Fitting a nanobody to a helix and a strand edge

A helix next to an open strand edge poses two chemical problems for a binder. The helix presents side chains, some oily and some polar, that call for partners of matching shape and character. The strand presents backbone groups whose hydrogen bonds depend on close alignment. The site studied here, on a DUF6894 domain-containing protein from Sphingomonadaceae, had both.

Target sequence: MARYLLHLHNRTGHTRDDEGLDLPDVAAARDEAIRSIRSILSSEILEGQMDLDGRIDICGEDGETLAVVRFSEAVQLKAEA

Starting nanobody: QVQLVESGGGLVQAGGSLRLSCAASESISDSYAMGWFRQAPGPEREFVATILLGSPRTYYRNSVKGRFTISRDNAKNTVYLQMNNMKPEDTAVYYCAAVDLEYINPNGKPDYWGQGTQVTVSS

All structures and outcomes were computed rather than measured, with each edit's effect inferred from the predicted interface. Residues are numbered sequentially along each chain, not by an antibody scheme.

In the starting model, the nanobody's framework met the end of the target helix around Leu46 and Glu47. Its CDR2 loop lay along the helix from Arg35 onward, while CDR3 reached from the helix to the target strand, Gln76 to Lys78.

The first step was I104S, in CDR3. Due to this edit, the predicted interaction was severely undermined. The binder's Ile104 had rested against the target's Met50, Val75 and Leu77 while its backbone hydrogen-bonded to those of Gln76 and Lys78. The variant could not be placed reliably on the target. Serine can make the same backbone bonds, so the likely problem was a small polar side chain facing an oily patch.

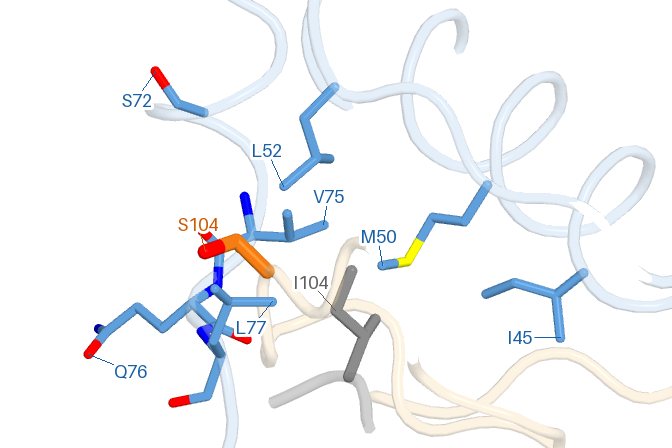
I104S laid onto the earlier pose, with the old side chain gray, the new one orange and target residues, including Met50, Val75 and Leu77, blue. These views use one predicted model apiece and draw its polar contacts as dashes; a bond that most other predictions lack is treated as absent in the text.

Next came L101G, also in CDR3. This variant's predicted affinity, set against the starting design, came out far behind. The binder's Leu101 had leaned on the helix at Arg38 and Ser42, and no dependable binding position emerged without it. Glycine removes the side chain and loosens the backbone, and either could have hurt.

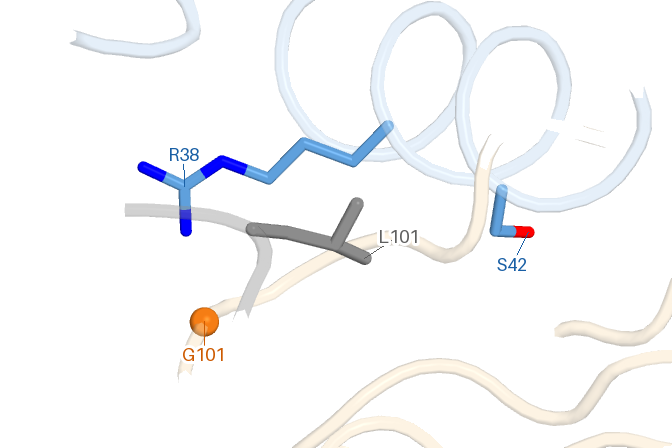
L101G laid onto the earlier pose, beside the target's Arg38 and Ser42.

When I104V was introduced, the modelled complex was tighter, and this became the best design so far. Valine kept the contacts with the target's Met50, Val75 and Leu77, along with the backbone bonds to the strand. Elsewhere, the binder's Arg45 gained a contact with Glu47 on the target. Valine is oily and branches near the backbone like isoleucine, a shape that suits strands, and being one carbon smaller may have let it settle more comfortably.

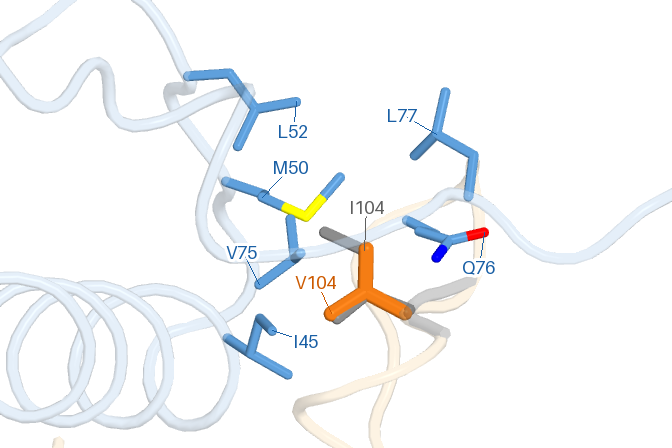
I104V among the target's Met50, Val75, Gln76 and Leu77.

The E102Y variant's predicted binding fell far short of the best design so far. In this CDR3 position, both glutamate and tyrosine made a backbone hydrogen bond to the target's Gln76, so the contacts did not explain the drop. One possibility is that the negative charge had been useful near the target's Arg38.

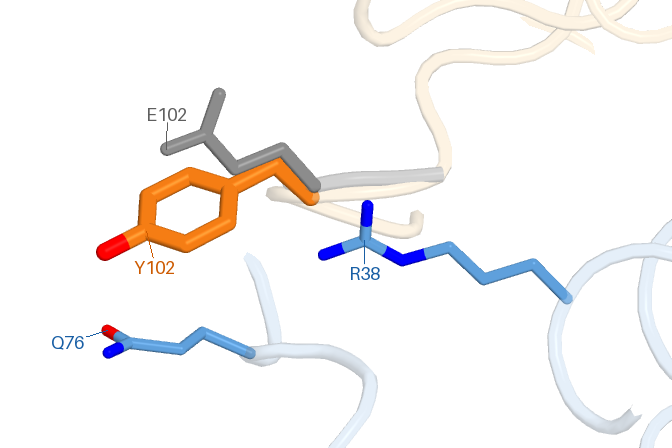
E102Y with the target's Arg38 and Gln76.

The bottom line on L52F, in CDR2, was much poorer predicted binding. The binder's Leu52 had lain against the target's Arg35, and the phenylalanine variant gave no trustworthy complex. Both side chains are hydrophobic, which suggests that the larger, rigid ring was a poor fit against the helix.

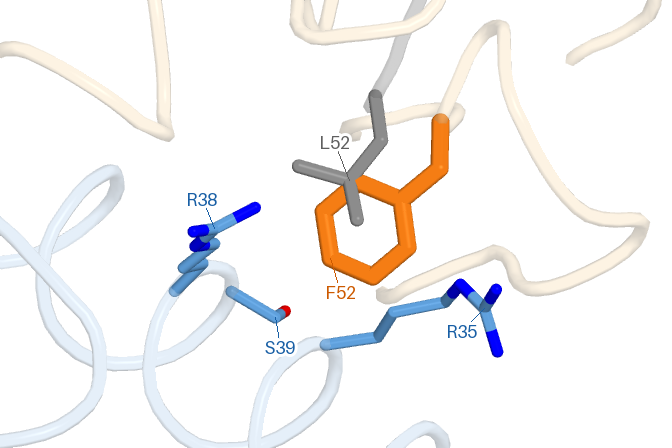
L52F beside the target's Arg35, Arg38 and Ser39.

The next step combined R57S, V104L and D111W. Due to these edits, the modelled interaction was greatly weakened. The binder's Arg57 had formed a salt bridge with the target's Glu32 and touched Arg35 and Ser36. In CDR3, Val104 had covered the oily patch and Asp111 had paired with the target's Lys78. The edits removed the binder's charge from each of those bridges and reshaped the side chain at the patch, but with no reliable structure, the loss could not be assigned to any one of them.

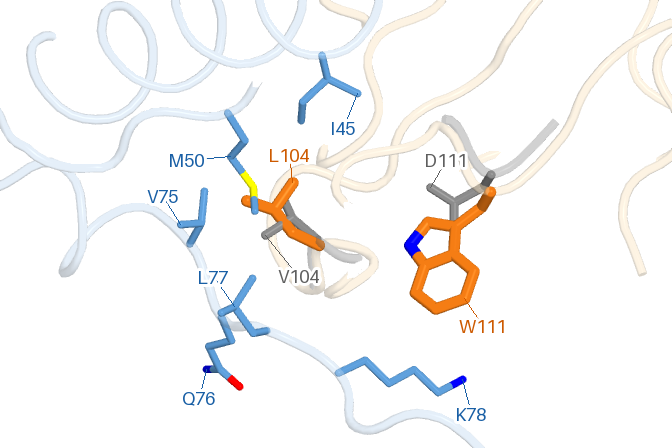
V104L and D111W with target residues including Met50, Val75, Leu77 and Lys78.

The computed affinity of the G108V variant, set against the best design so far, came out about even, and the edit was not kept. Gly108 in CDR3 had only grazed the target's Ile45, Gln49 and Met50, whereas valine pressed against them and Gly48. Meanwhile, the binder's Pro110 lost its contact with Ile45, so the new packing may simply have replaced the old.

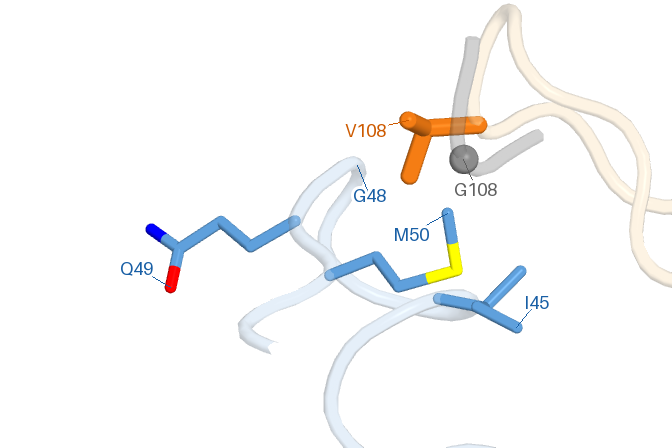
G108V beside the target's Ile45, Gly48, Gln49 and Met50.

When A33V, K109P and D111E were introduced together, the predicted complex was far weaker, and its arrangement was uncertain. The binder's Ala33 and Lys109 had made only glancing contact with the target's Ser42 and Ile45, respectively, while Asp111 had held the salt bridge to Lys78. Added bulk in CDR1, a proline constraining CDR3 and a longer acidic side chain were all plausible causes that this step could not separate.

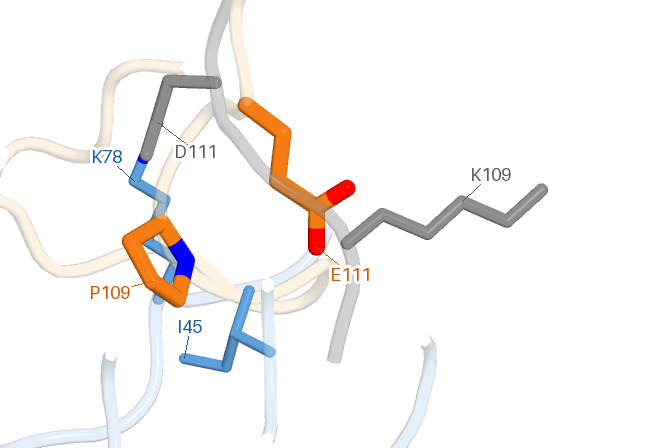
D111E and K109P laid onto the earlier pose, with the target's Ile45 and Lys78.

In predicted binding, the L101H variant badly underperformed the best design so far. The binder's Leu101 had sat against the target's Arg38 and Ser42, with a hydrogen bond from its backbone to Arg38. Histidine left no convincing docked structure. Since glycine had also fared badly, the position appeared to need leucine's aliphatic bulk, which a flat, polar ring could not supply.

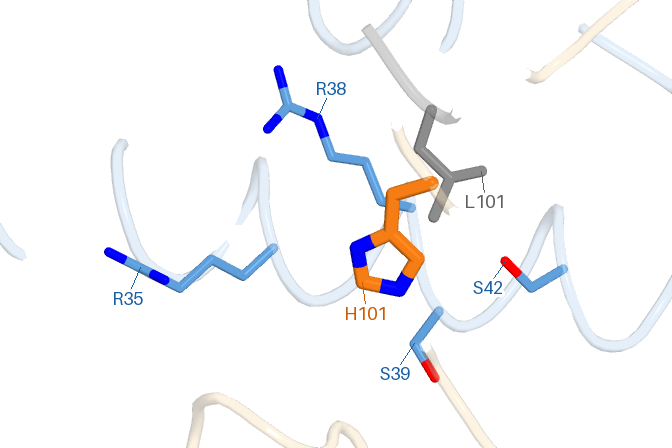
L101H with the target's Arg35, Arg38, Ser39 and Ser42.

For G35L, in CDR1, the verdict was far poorer predicted binding. The binder's Gly35 had scarcely reached the target's Leu46, and the variant had no well-defined position on the target. The binder's Phe37 and Phe47 already flanked Leu46, so the absence of a side chain may have provided the room it needed.

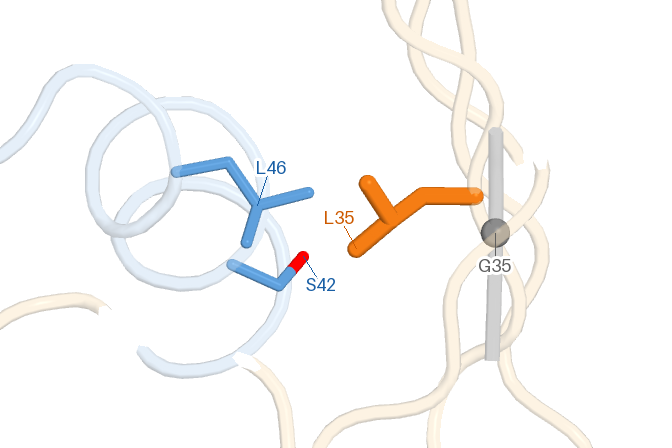
G35L near the target's Ser42 and Leu46.

Due to P110D, the computed interaction was sharply undermined. Pro110 in CDR3 had rested on the target's Ile45, and the variant's contacts could not be established. Aspartate would bring a charge to a hydrophobic surface and remove proline's restraint on the loop. G108V had lost the same contact at no clear cost, so charge or loop shape may have mattered more than the contact itself.

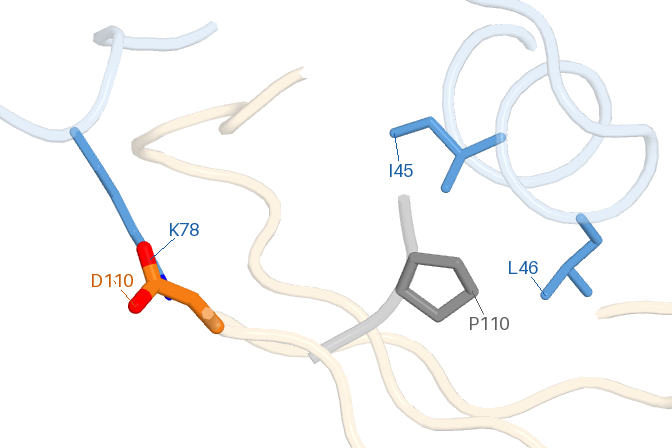
P110D laid onto the earlier pose, near the target's Ile45, Leu46 and Lys78.

The expected affinity of the D111H variant came out far behind that of the best design so far. The binder's Asp111 had formed a salt bridge with the target's Lys78, which a mostly neutral histidine cannot reproduce, and no credible complex emerged. This isolated a position altered in both earlier combinations and suggested that losing the aspartate could have contributed to each of those drops.

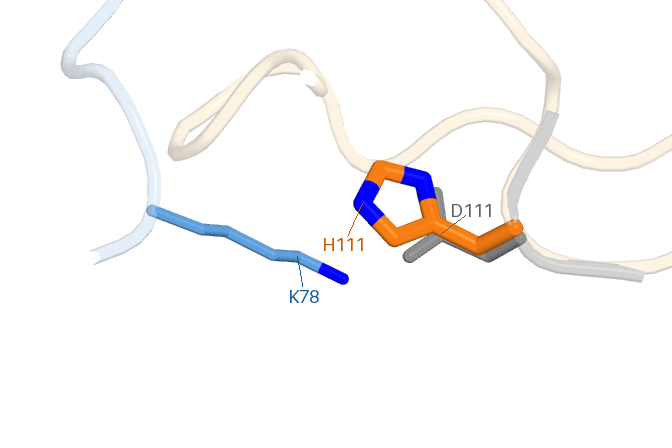
D111H laid onto the earlier pose, beside the target's Lys78.

When Y59L was introduced in CDR2, the predicted complex was tighter, and the edit joined I104V in the best design so far. Tyr59 had lain against the target's Ser43, while leucine only brushed Ser39, Ile40 and Ser43. The binder's Arg57 also gained a contact with Ser39. The contacts offered no clear explanation, though removing the bulky ring may have let the loop sit better along the helix.

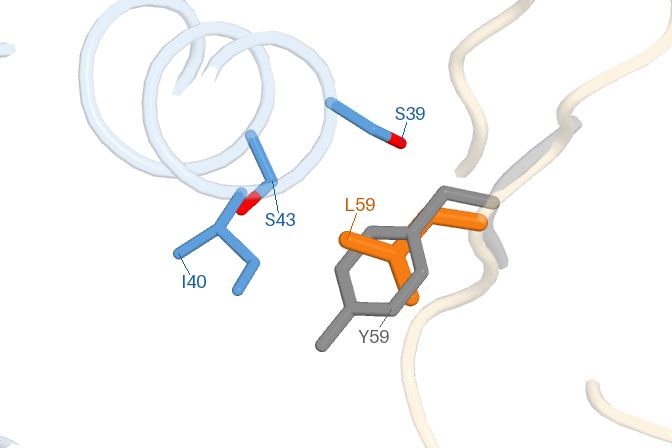
Y59L with the target's Ser39, Ile40 and Ser43.

The L52Q variant's modelled binding underperformed the best design so far. The binder's Leu52 had been nestled against the target's Arg35 and Ser39. Glutamine instead hydrogen-bonded to Ser39 and the backbone of Arg35, while the binder's Val104 lost touch with the target's Leu77. Polar groups must shed water to bond at an interface, so the new bonds may not have repaid the lost packing. The drop was smaller than with phenylalanine, but both pointed to a medium-sized, nonpolar side chain here.

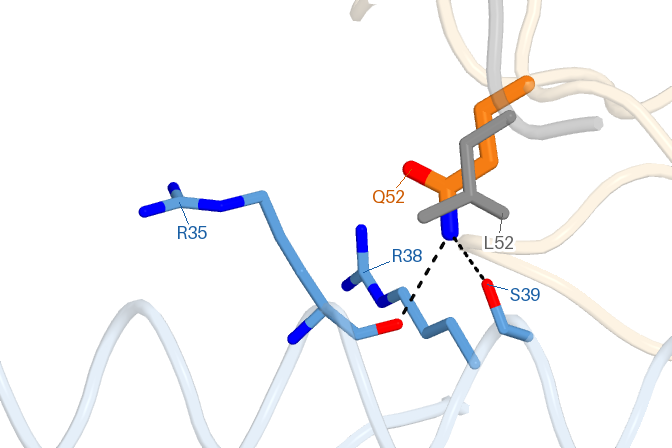
L52Q beside the target's Arg35, Arg38 and Ser39.

The upshot of D100Q, in CDR3, was much poorer predicted binding. Asp100 had made only marginal contact with the target's Lys78, and the variant could not be positioned with any certainty. So slight a contact did not account for the loss. The aspartate may have attracted the lysine from a distance or helped to shape the loop.

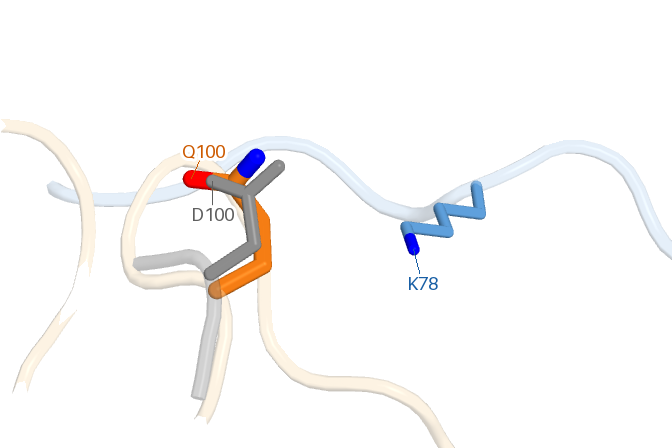
D100Q laid onto the earlier pose, near the target's Lys78.

With R57L, the predicted interaction was essentially undisturbed, and the best design so far stayed as it was. Leucine gave up the salt bridge with the target's Glu32 and the contact with Ser36, but still lay against Arg35 and Ser39. That bridge apparently added little, or else nonpolar packing made up for it.

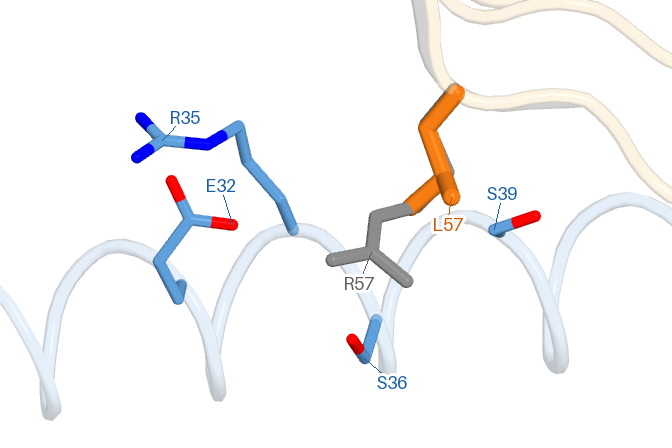
R57L with the target's Glu32, Arg35, Ser36 and Ser39.

Another step combined R57L with N105L and P106E. This variant's predicted affinity, set against the best design so far, came out ahead, and all three edits were kept. Leu57 behaved as it had alone. In CDR3, Asn105 had hardly touched the target's Met50 and Lys78, whereas leucine lay against Lys78 and Glu80. Pro106 had contacted the target's Lys78 and Glu80, while glutamate there contacted Leu77 and Lys78 and formed a backbone-to-backbone hydrogen bond with Lys78.

Other binder residues gained contacts too: Asp100 formed a salt bridge with the target's Lys78, the backbone of Tyr103 bonded to that lysine, and Asn107 hydrogen-bonded to the target's Glu80. Proline has no backbone NH to donate, so replacing it may have extended the pairing along the strand. Because R57L alone had been neutral, the gain probably came from the CDR3 edits, although neither was tried separately.

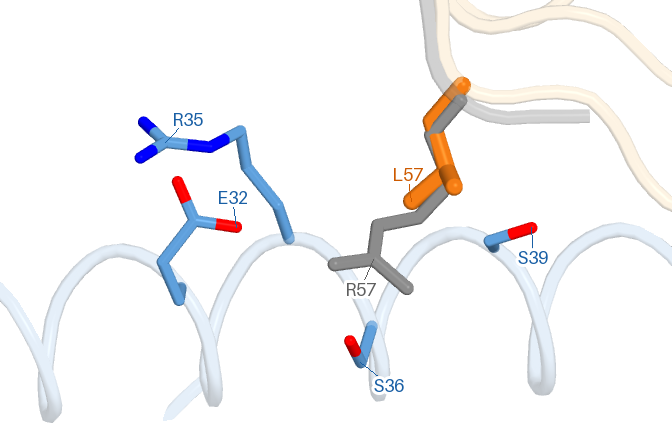
R57L in the combined variant, with the target's Glu32, Arg35, Ser36 and Ser39.

That variant was the best overall. It carried R57L, Y59L, I104V, N105L and P106E, and it was predicted to bind far better than the starting nanobody, with a confidently modelled interface.

Final sequence: QVQLVESGGGLVQAGGSLRLSCAASESISDSYAMGWFRQAPGPEREFVATILLGSPLTLYRNSVKGRFTISRDNAKNTVYLQMNNMKPEDTAVYYCAAVDLEYVLENGKPDYWGQGTQVTVSS

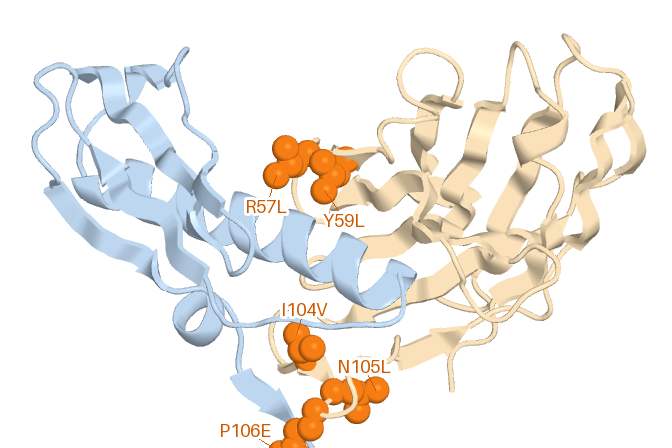
The whole final complex, with the target pale blue, the binder pale orange and the side chains that differ from the start as orange spheres.

Along the target strand, the predictions favored a CDR3 that paired backbone to backbone with Gln76 and Lys78 through binder positions 102, 104 and 106. Position 104 did best with a compact, branched hydrophobic side chain facing the target's Met50 and Val75, and Leu105 with Glu106 suited the stretch beyond. The binder's acidic residues were worth preserving: Asp100 and Asp111 beside the target's Lys78, and Glu102 for less obvious reasons.

Along the helix, the predictions favored leucine at binder positions 52, 59 and 101, while position 57 accepted leucine or arginine. The binder's Val99 and Pro110 covered the target's Ile45, Phe37 and Phe47 met its Leu46, and Arg61 paired with its Glu47, though of these binder residues only Pro110 was ever varied. The changes to avoid, as modelled, were polar or charged replacements at the nonpolar contacts, an aromatic ring at 52, loss of the side chain at 101, and bulk at Gly35.